The target is a bacterial peptidyl-prolyl cis-trans isomerase.

Target sequence: MLKTITAAAVLLFASQAVAADLKIEDLEVGTGATATPGSTVTVDYTGWLEDGTKFDSSLDRNDPFTFQLGAGRVIKGWDQGIEGMKEGGVRKLTIPPEMAYGNRAVGGGLIPANSTLIFEVELHDVDK

Starting nanobody, numbered sequentially along the chain: QVQLVEYGGGSVQAGGYLRLSCVASGSTGVLYYVGWYRQAPGKERELVASIYRGGIIEYADSVKGRFTISRDNAKNTVYLQMNSLKPEDTAVYYCAALKPILETTYYWGQGTQVTVSS

The two are predicted to dock like this:
Amino acid sequence: MLKTITAAAVLLFASQAVAADLKIEDLEVGTGATATPGSTVTVDYTGWLEDGTKFDSSLDRNDPFTFQLGAGRVIKGWDQGIEGMKEGGVRKLTIPPEMAYGNRAVGGGLIPANSTLIFEVELHDVDK
Amino acid sequence: QVQLVEYGGGSVQAGGYLRLSCVASGSTGVLYYVGWYRQAPGKERELVASIYRGGIIEYADSVKGRFTISRDNAKNTVYLQMNSLKPEDTAVYYCAALKPILETTYYWGQGTQVTVSS
């Protein structure tokens, strides 16, 4: 007596949670010095939530922001997303929560937990 | 680049008052966050009061009703008015700031001593 055993191949697809990646869009490619890790860079920026809510802008304060690139002084998406910009360049950065503030709300709730952040960054100066 | 200097510390009798100032330099804009912290001998540094650029203010429970944080944007200065001082308020007081929201490392002042004697 032959028993037909239907072996259902259980395809165990491990549901890999695909982490959203940092999205970098050059809106203008600069012609000057290149921002590399360790450089001191000066930028203007504006930041929004995905719904278009502006949460910060150096332009509103007329106060360009200077920091050391790649030193962990800023959110990870900035350290990675500004690397390789040239002076005079403009980038749009779409930063997933994992490279920003993760599951923390910040700014007294101005940036909710698990927010994707959108920045436009203009690189004015690189001082190595 | 942002430099913070605290002023106004000193010795005072219990029930007295002091006003601390945190003066920021190296920035022409309003700081996103300024917090007052304190550290008593043998204790961890703790938040006392904070103010955000948008005007949200927070206080530790131990100082509510006695301390008031305020900001003068024209002078780039944040004040801590400390009333009804108790010996338990004795500590080194530090201000800390973030210039834009996206910074992850605070700028710290060097601290000012507050001593409240009974």
């Amino acid at each position: 007596m032959l028993k037909t055993i239907t072996a259902a191949a259980v395809l165990l697809f491990a549901s890999q949670a695909v982490a959203a990646d940092l999205k970098i869009e050059d809106l203008e490619v600069g012609t000057g010095a290149t921002a590399t890790p360790g450089s001191t860079v000066t930028v203007d920026y504006t930041g929004w939530l995905e719904d278009g809510t502006k949460f910060d802008s150096s332009l509103d304060r007329n106060d360009p922001f200077t920091f050391q690139l790649g030193a962990g002084r800023v959110i990870k998406g900035w350290d990675q997303g500004i690397e390789g910009m040239k002076e005079g360049g403009v980038r749009k950065l779409t930063i997933p929560p994992e490279m920003a503030y993760g599951n923390r709300a910040v700014g007294g709730g101005l940036i909710p937990a698990n927010s994707t952040l959108i920045f436009e960054v203009e690189l004015h100066d690189v001082d190595k | 680049q942002v430099q913070l200097v605290e002023y106004g510390g000193g010795s005072v009798q219990a029930g007295g008052y002091l006003r601390l100032s945190c003066v920021a330099s190296g920035s022409t804009g309003v700081l996103y966050y300024v917090g007052w912290y304190r550290q008593a001998p043998g204790k961890e540094r703790e938040l006392v009061a904070s103010i955000y650029r948008g005007g949200i203010i927070e206080y530790a429970d131990s100082v509510k009703g006695r301390f008031t944080i305020s900001r003068d944007n024209a002078k780039n200065t944040v004040y801590l008015q400390m009333n009804s001082l108790k010996p338990e308020d004795t500590a080194v007081y530090y201000c800390a700031a973030l210039k834009p929201i996206l910074e992850t490392t605070y700028y710290w002042g060097q601290g000012t001593q507050v001593t409240v004697s009974s």

Every structure and effect described here is a computed prediction, and no binding has been measured.

Problem: Is the nanobody mutant R53G+I56S something I'd regret ordering?

Solution: Probably; predicted binding gets worse. In CDR2, R53 forms a salt bridge with target D56 despite lying near the target's positive R61, while I56 has no stable contact. The mutant cannot be placed reliably on the target, so losing that bridge is only a possible cause. The starting design remains the reference, the best design so far.

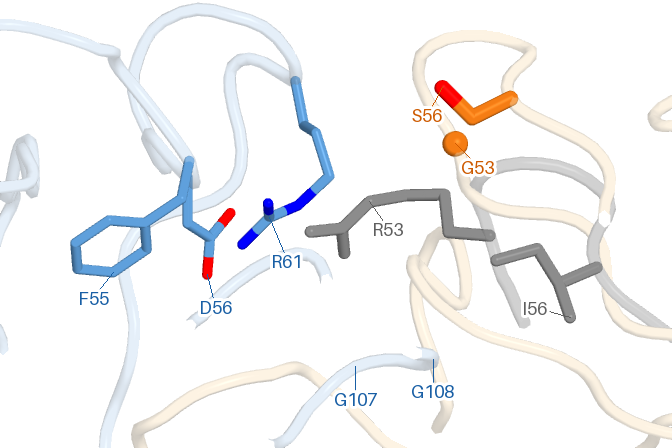
R53G+I56S near target F55, D56, R61, G107 and G108, with old side chains gray, new ones orange and target residues blue. These views use one predicted model apiece and draw its polar contacts as dashes; the text follows the consensus of the predictions, so the two can differ.

Problem: Describe the predicted binding consequence of L102I.

Solution: None. L102, in CDR3, nestles among target Y45, F65, V74, W78 and F119. Isoleucine trades target Y45 for I75 and keeps the backbone hydrogen bond with I75, though the bond to target Y101 and a few neighbouring contacts go. A similar hydrophobic side chain apparently suffices. The reference stays.

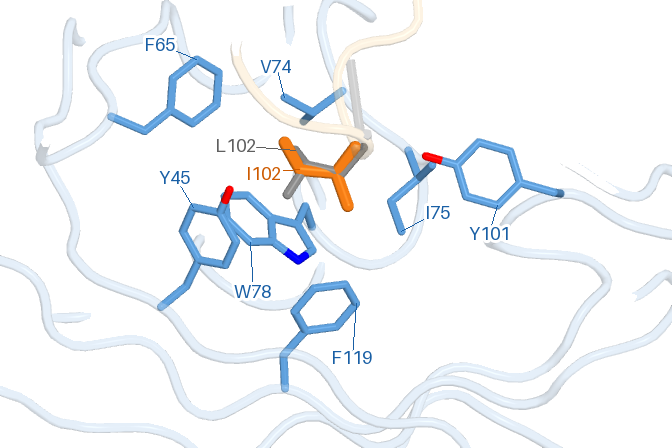
L102I among target Y45, F65, V74, I75, W78, Y101 and F119.

Problem: How does V30S+P100Y alter the way the binder recognises the target?

Solution: Predicted recognition improves, and this mutant becomes the reference. In CDR3, P100 rests only against target F65. Tyrosine adds packing with target Y45 and D63, plus hydrogen bonds to D63 and the P64 backbone. CDR1 position 30 just grazes target R61 either way, so Y100 seems the likelier contributor, although neither mutation is tested alone.

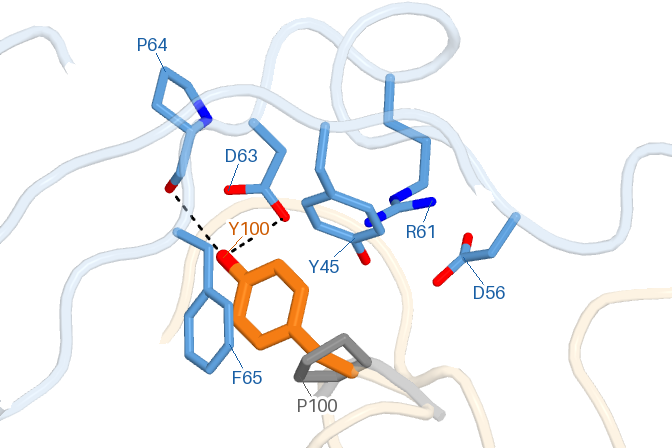
P100Y with target Y45, D56, R61, D63, P64 and F65.

Problem: Would I regret ordering Y32F, binding-wise?

Solution: No, it improves predicted binding and joins the reference. In CDR1, Y32 only brushes target G107, whereas phenylalanine lies against it. Removing the hydroxyl may let the ring settle onto this glycine-containing loop, outweighing a lost hydrogen bond from binder Y52 to the target G108 backbone.

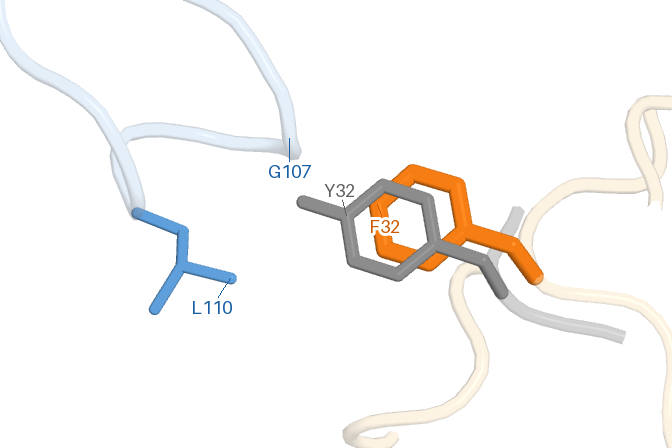
Y32F beside target G107 and L110.

Problem: What is the expected binding consequence of Y100L+I101P?

Solution: Decline. In CDR3, L100 still meets target Y45 and F65 but lacks tyrosine's hydrogen bonds. P101 gives up isoleucine's packing against target F55 and I111, and binder L102 loses target I75 and F119. Thinner hydrophobic contact is a plausible cause. Neither mutation is kept.

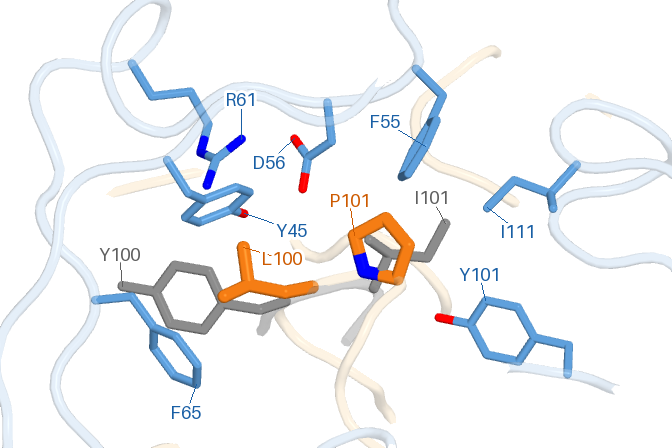
Y100L+I101P with target Y45, F55, D56, R61, F65, Y101 and I111.

Problem: How does E103A alter recognition of the target?

Solution: Modelled recognition worsens sharply, so the reference stands. E103, in CDR3, lies against target F65, while alanine merely skims target R73. Binder Y100 also loses its hold on target D63, and binder T104 its packing with target I75. Glutamate makes no salt bridge in this reference, which suggests that its length helps seat the surrounding loop.

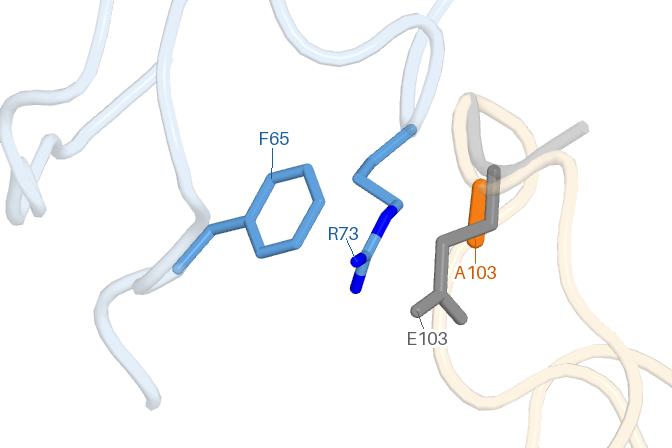
E103A beside target F65 and R73.

Problem: Is L102W+E103I an order I'd regret?

Solution: Probably; predicted binding gets far worse, and the mutant is dropped. In the reference, L102 fills the pocket formed by target Y45, F65, I75, W78 and F119, with binder E103 also against F65. Tryptophan may be too bulky, but replacing E103 is already costly alone. With no trustworthy placement of the mutant, contacts cannot settle the cause.

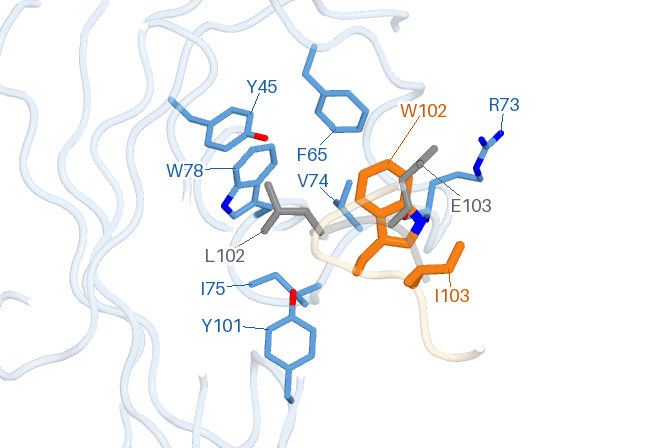
L102W+E103I with target Y45, F65, R73, V74, I75, W78 and Y101.

Problem: Give a verdict on the computed effect of R53N+L102V on binding.

Solution: None. Valine loses target Y45 but retains leucine's other pocket contacts. R53 here presses against the like-charged target R61 without a salt bridge, and asparagine only grazes target D56 and R61. Relief of repulsion, or new contacts such as binder E58 with target G108, might offset the reduced packing. The reference is unchanged.

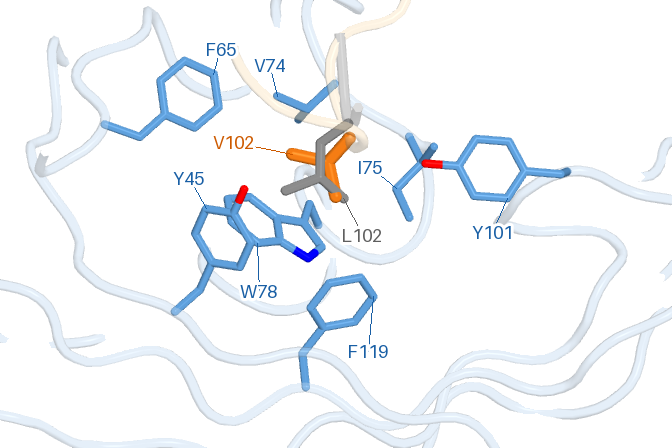
L102V among target Y45, F65, V74, I75, W78, Y101 and F119.

Problem: How does I101P+T105E change the binder's recognition of the target?

Solution: Recognition is predicted to worsen, and neither mutation is retained. Proline preserves the backbone hydrogen bond to target Y101 but again loses target F55 and I111, while binder F32 shifts from target G107 to V106. CDR3 position 105 hardly reaches target R73 before or after, which points tentatively to proline.

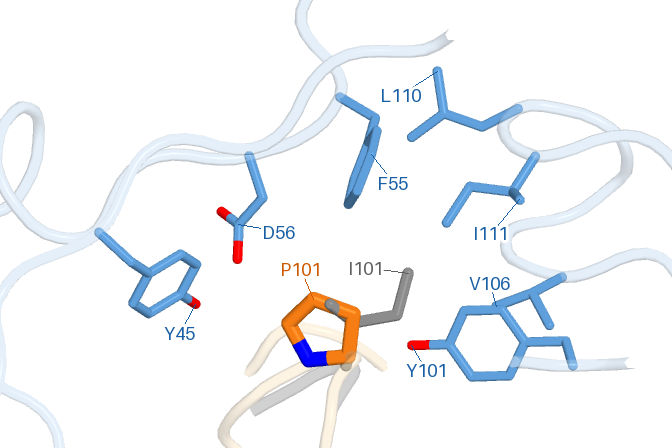
I101P with target Y45, F55, D56, Y101, V106, L110 and I111.

Problem: Binding-wise, would I regret ordering K99R+Y100S?

Solution: No, modelled binding improves, and both CDR3 mutations enter the reference. Position 99 exchanges a salt bridge with target D63 for packing against target F65 and a hydrogen bond to the T66 backbone. S100 gives up tyrosine's bonds to target D63 and P64 but hydrogen-bonds to target Y45 and still meets F65. The small serine may make room for arginine, though their contributions cannot be separated.

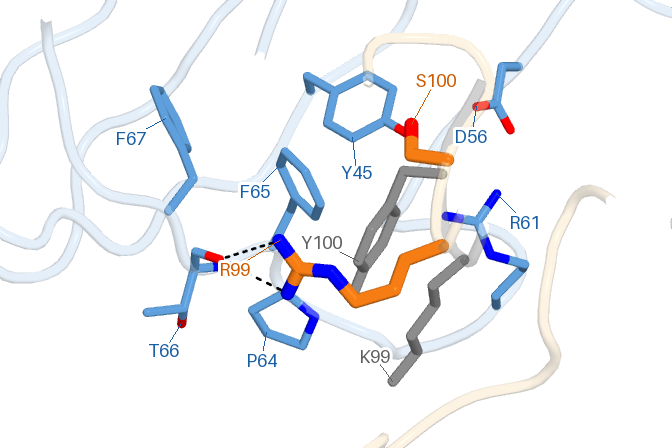
K99R+Y100S with target Y45, D56, R61, P64, F65, T66 and F67.

Problem: Sum up the predicted binding consequence of Y52P+I56T.

Solution: Decline. In CDR2, Y52 covers target G107 and G108, but proline reaches only G107. Threonine replaces I56's packing against target G108 with hydrogen bonds to its backbone. These apparently fail to repay the missing ring and a lost salt bridge between binder R53 and target D56. The reference holds.

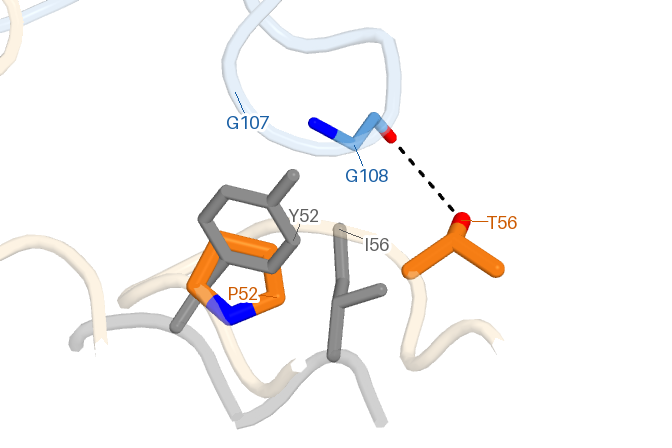
Y52P+I56T beside target G107 and G108.

Problem: What does R53K+E103L do to target recognition?

Solution: Predicted recognition worsens greatly, so both mutations are discarded. In this reference, R53 forms a salt bridge with target D56, and E103 forms one with target R73 while lying against F65. Lysine keeps its position's charge and leucine does not, making E103L the stronger suspect. The mutant's position is too uncertain for contacts to confirm this.

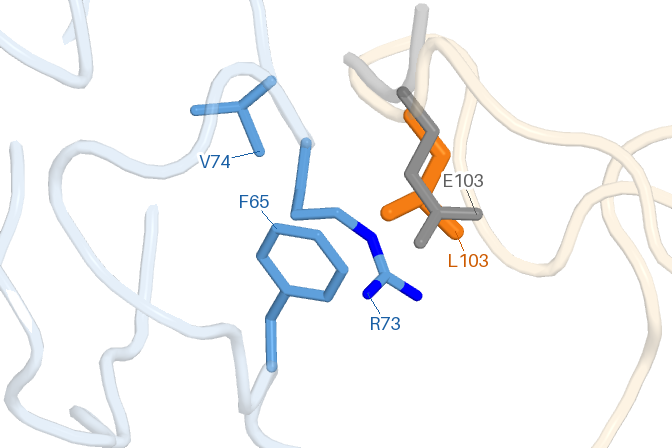
E103L near target F65, R73 and V74.

Problem: Is F32Y+I101P something I'd regret ordering?

Solution: Probably; binding is expected to get worse, and the reference stays. Restoring tyrosine loosens contact with target G107, and proline forfeits isoleucine's packing with target F55, V106 and I111. Both effects echo earlier mutants, so each may contribute.

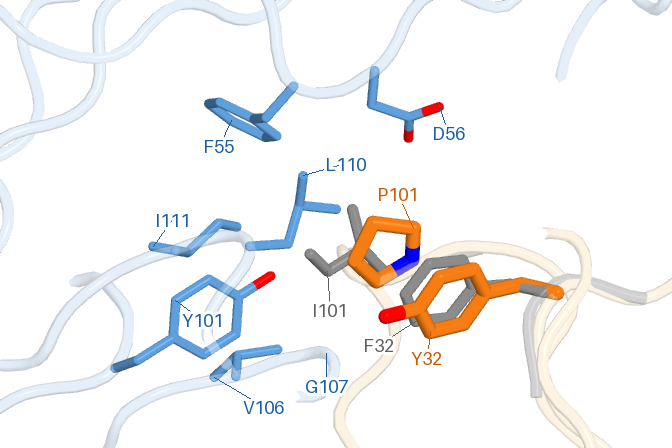
F32Y+I101P with target F55, D56, Y101, V106, G107, L110 and I111.

Problem: Describe the modelled binding consequence of G29A+I101V.

Solution: None. Valine keeps target F55 and I111, losing D56 and V106 but gaining L110, so a smaller branched side chain seems adequate here. In CDR1, G29 scarcely reaches target D63, and alanine makes no lasting contact. The mutant is not carried forward.

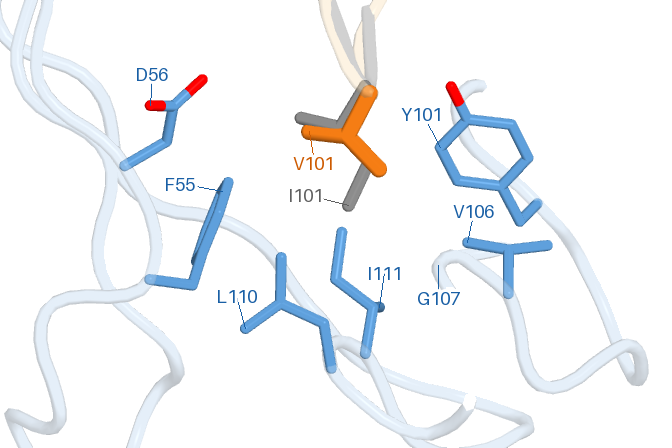
I101V with target F55, D56, Y101, V106, G107, L110 and I111.

Problem: How does R53E+T104S alter the way the binder recognises the target?

Solution: Computed recognition worsens markedly, leaving the reference in place. E53 gains a salt bridge with target R61 but puts negative charge beside target D56, arginine's former partner. In CDR3, S104 keeps the backbone bond with target R73 and shifts a hydrogen bond from target G72 to V74, but loses threonine's packing against V74 and I75. Repulsion, the missing methyl group or both could be responsible.

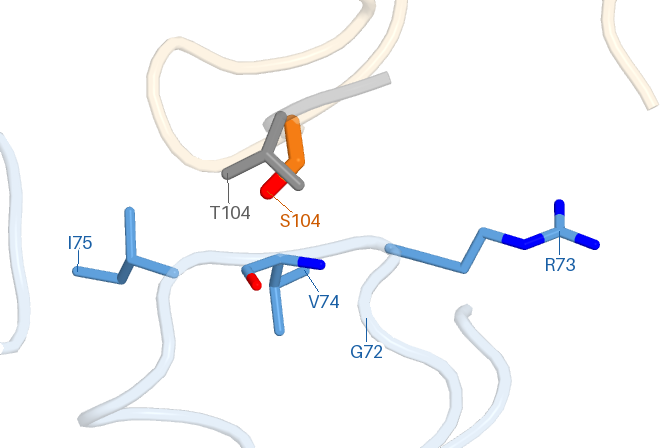
T104S beside target G72, R73, V74 and I75.

The best design overall is V30S+Y32F+K99R+P100S relative to the start. It is predicted to bind far better than the starting nanobody, with moderate confidence in the modelled interface.

Final sequence: QVQLVEYGGGSVQAGGYLRLSCVASGSTGSLFYVGWYRQAPGKERELVASIYRGGIIEYADSVKGRFTISRDNAKNTVYLQMNSLKPEDTAVYYCAALRSILETTYYWGQGTQVTVSS

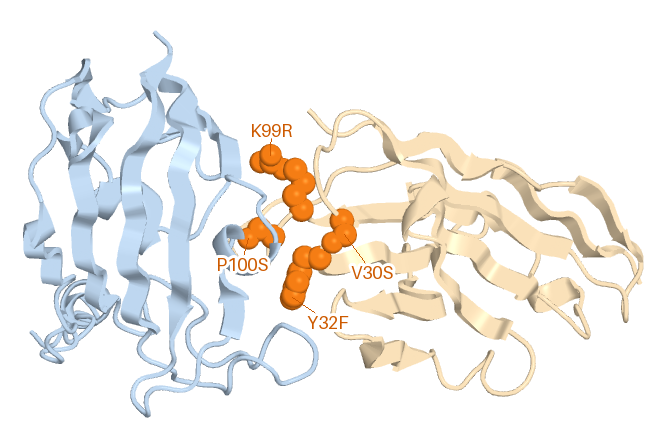
The final complex, with the target pale blue, the binder pale orange and side chains that differ from the start as orange spheres.

The predictions favor a binder whose CDR3 carries the interface, with branched hydrophobic side chains at 101 and 102. Isoleucine or valine at 101 reaches target F55 and I111. Leucine, isoleucine or valine at 102 fits against target W78 and F119 while its backbone bonds to I75.

Around this core, they favor R99 paired with S100 against target Y45, F65 and T66, glutamate at 103 by target F65 and R73, and threonine at 104 along target G72 to I75. Outside CDR3, the preferred binder residues are the aromatic F32 and Y52, which lie against the target loop around G107. Binder R53 can pair with target D56, although asparagine is tolerated alongside L102V.

The clearest change to avoid is replacing binder E103, since every mutant that does so is predicted to bind far worse. Proline at 101 also fares badly with each partner mutation tried. L102W, R53G+I56S, Y52P+I56T and R53E+T104S deserve caution too, though the evidence against them comes only from double mutants.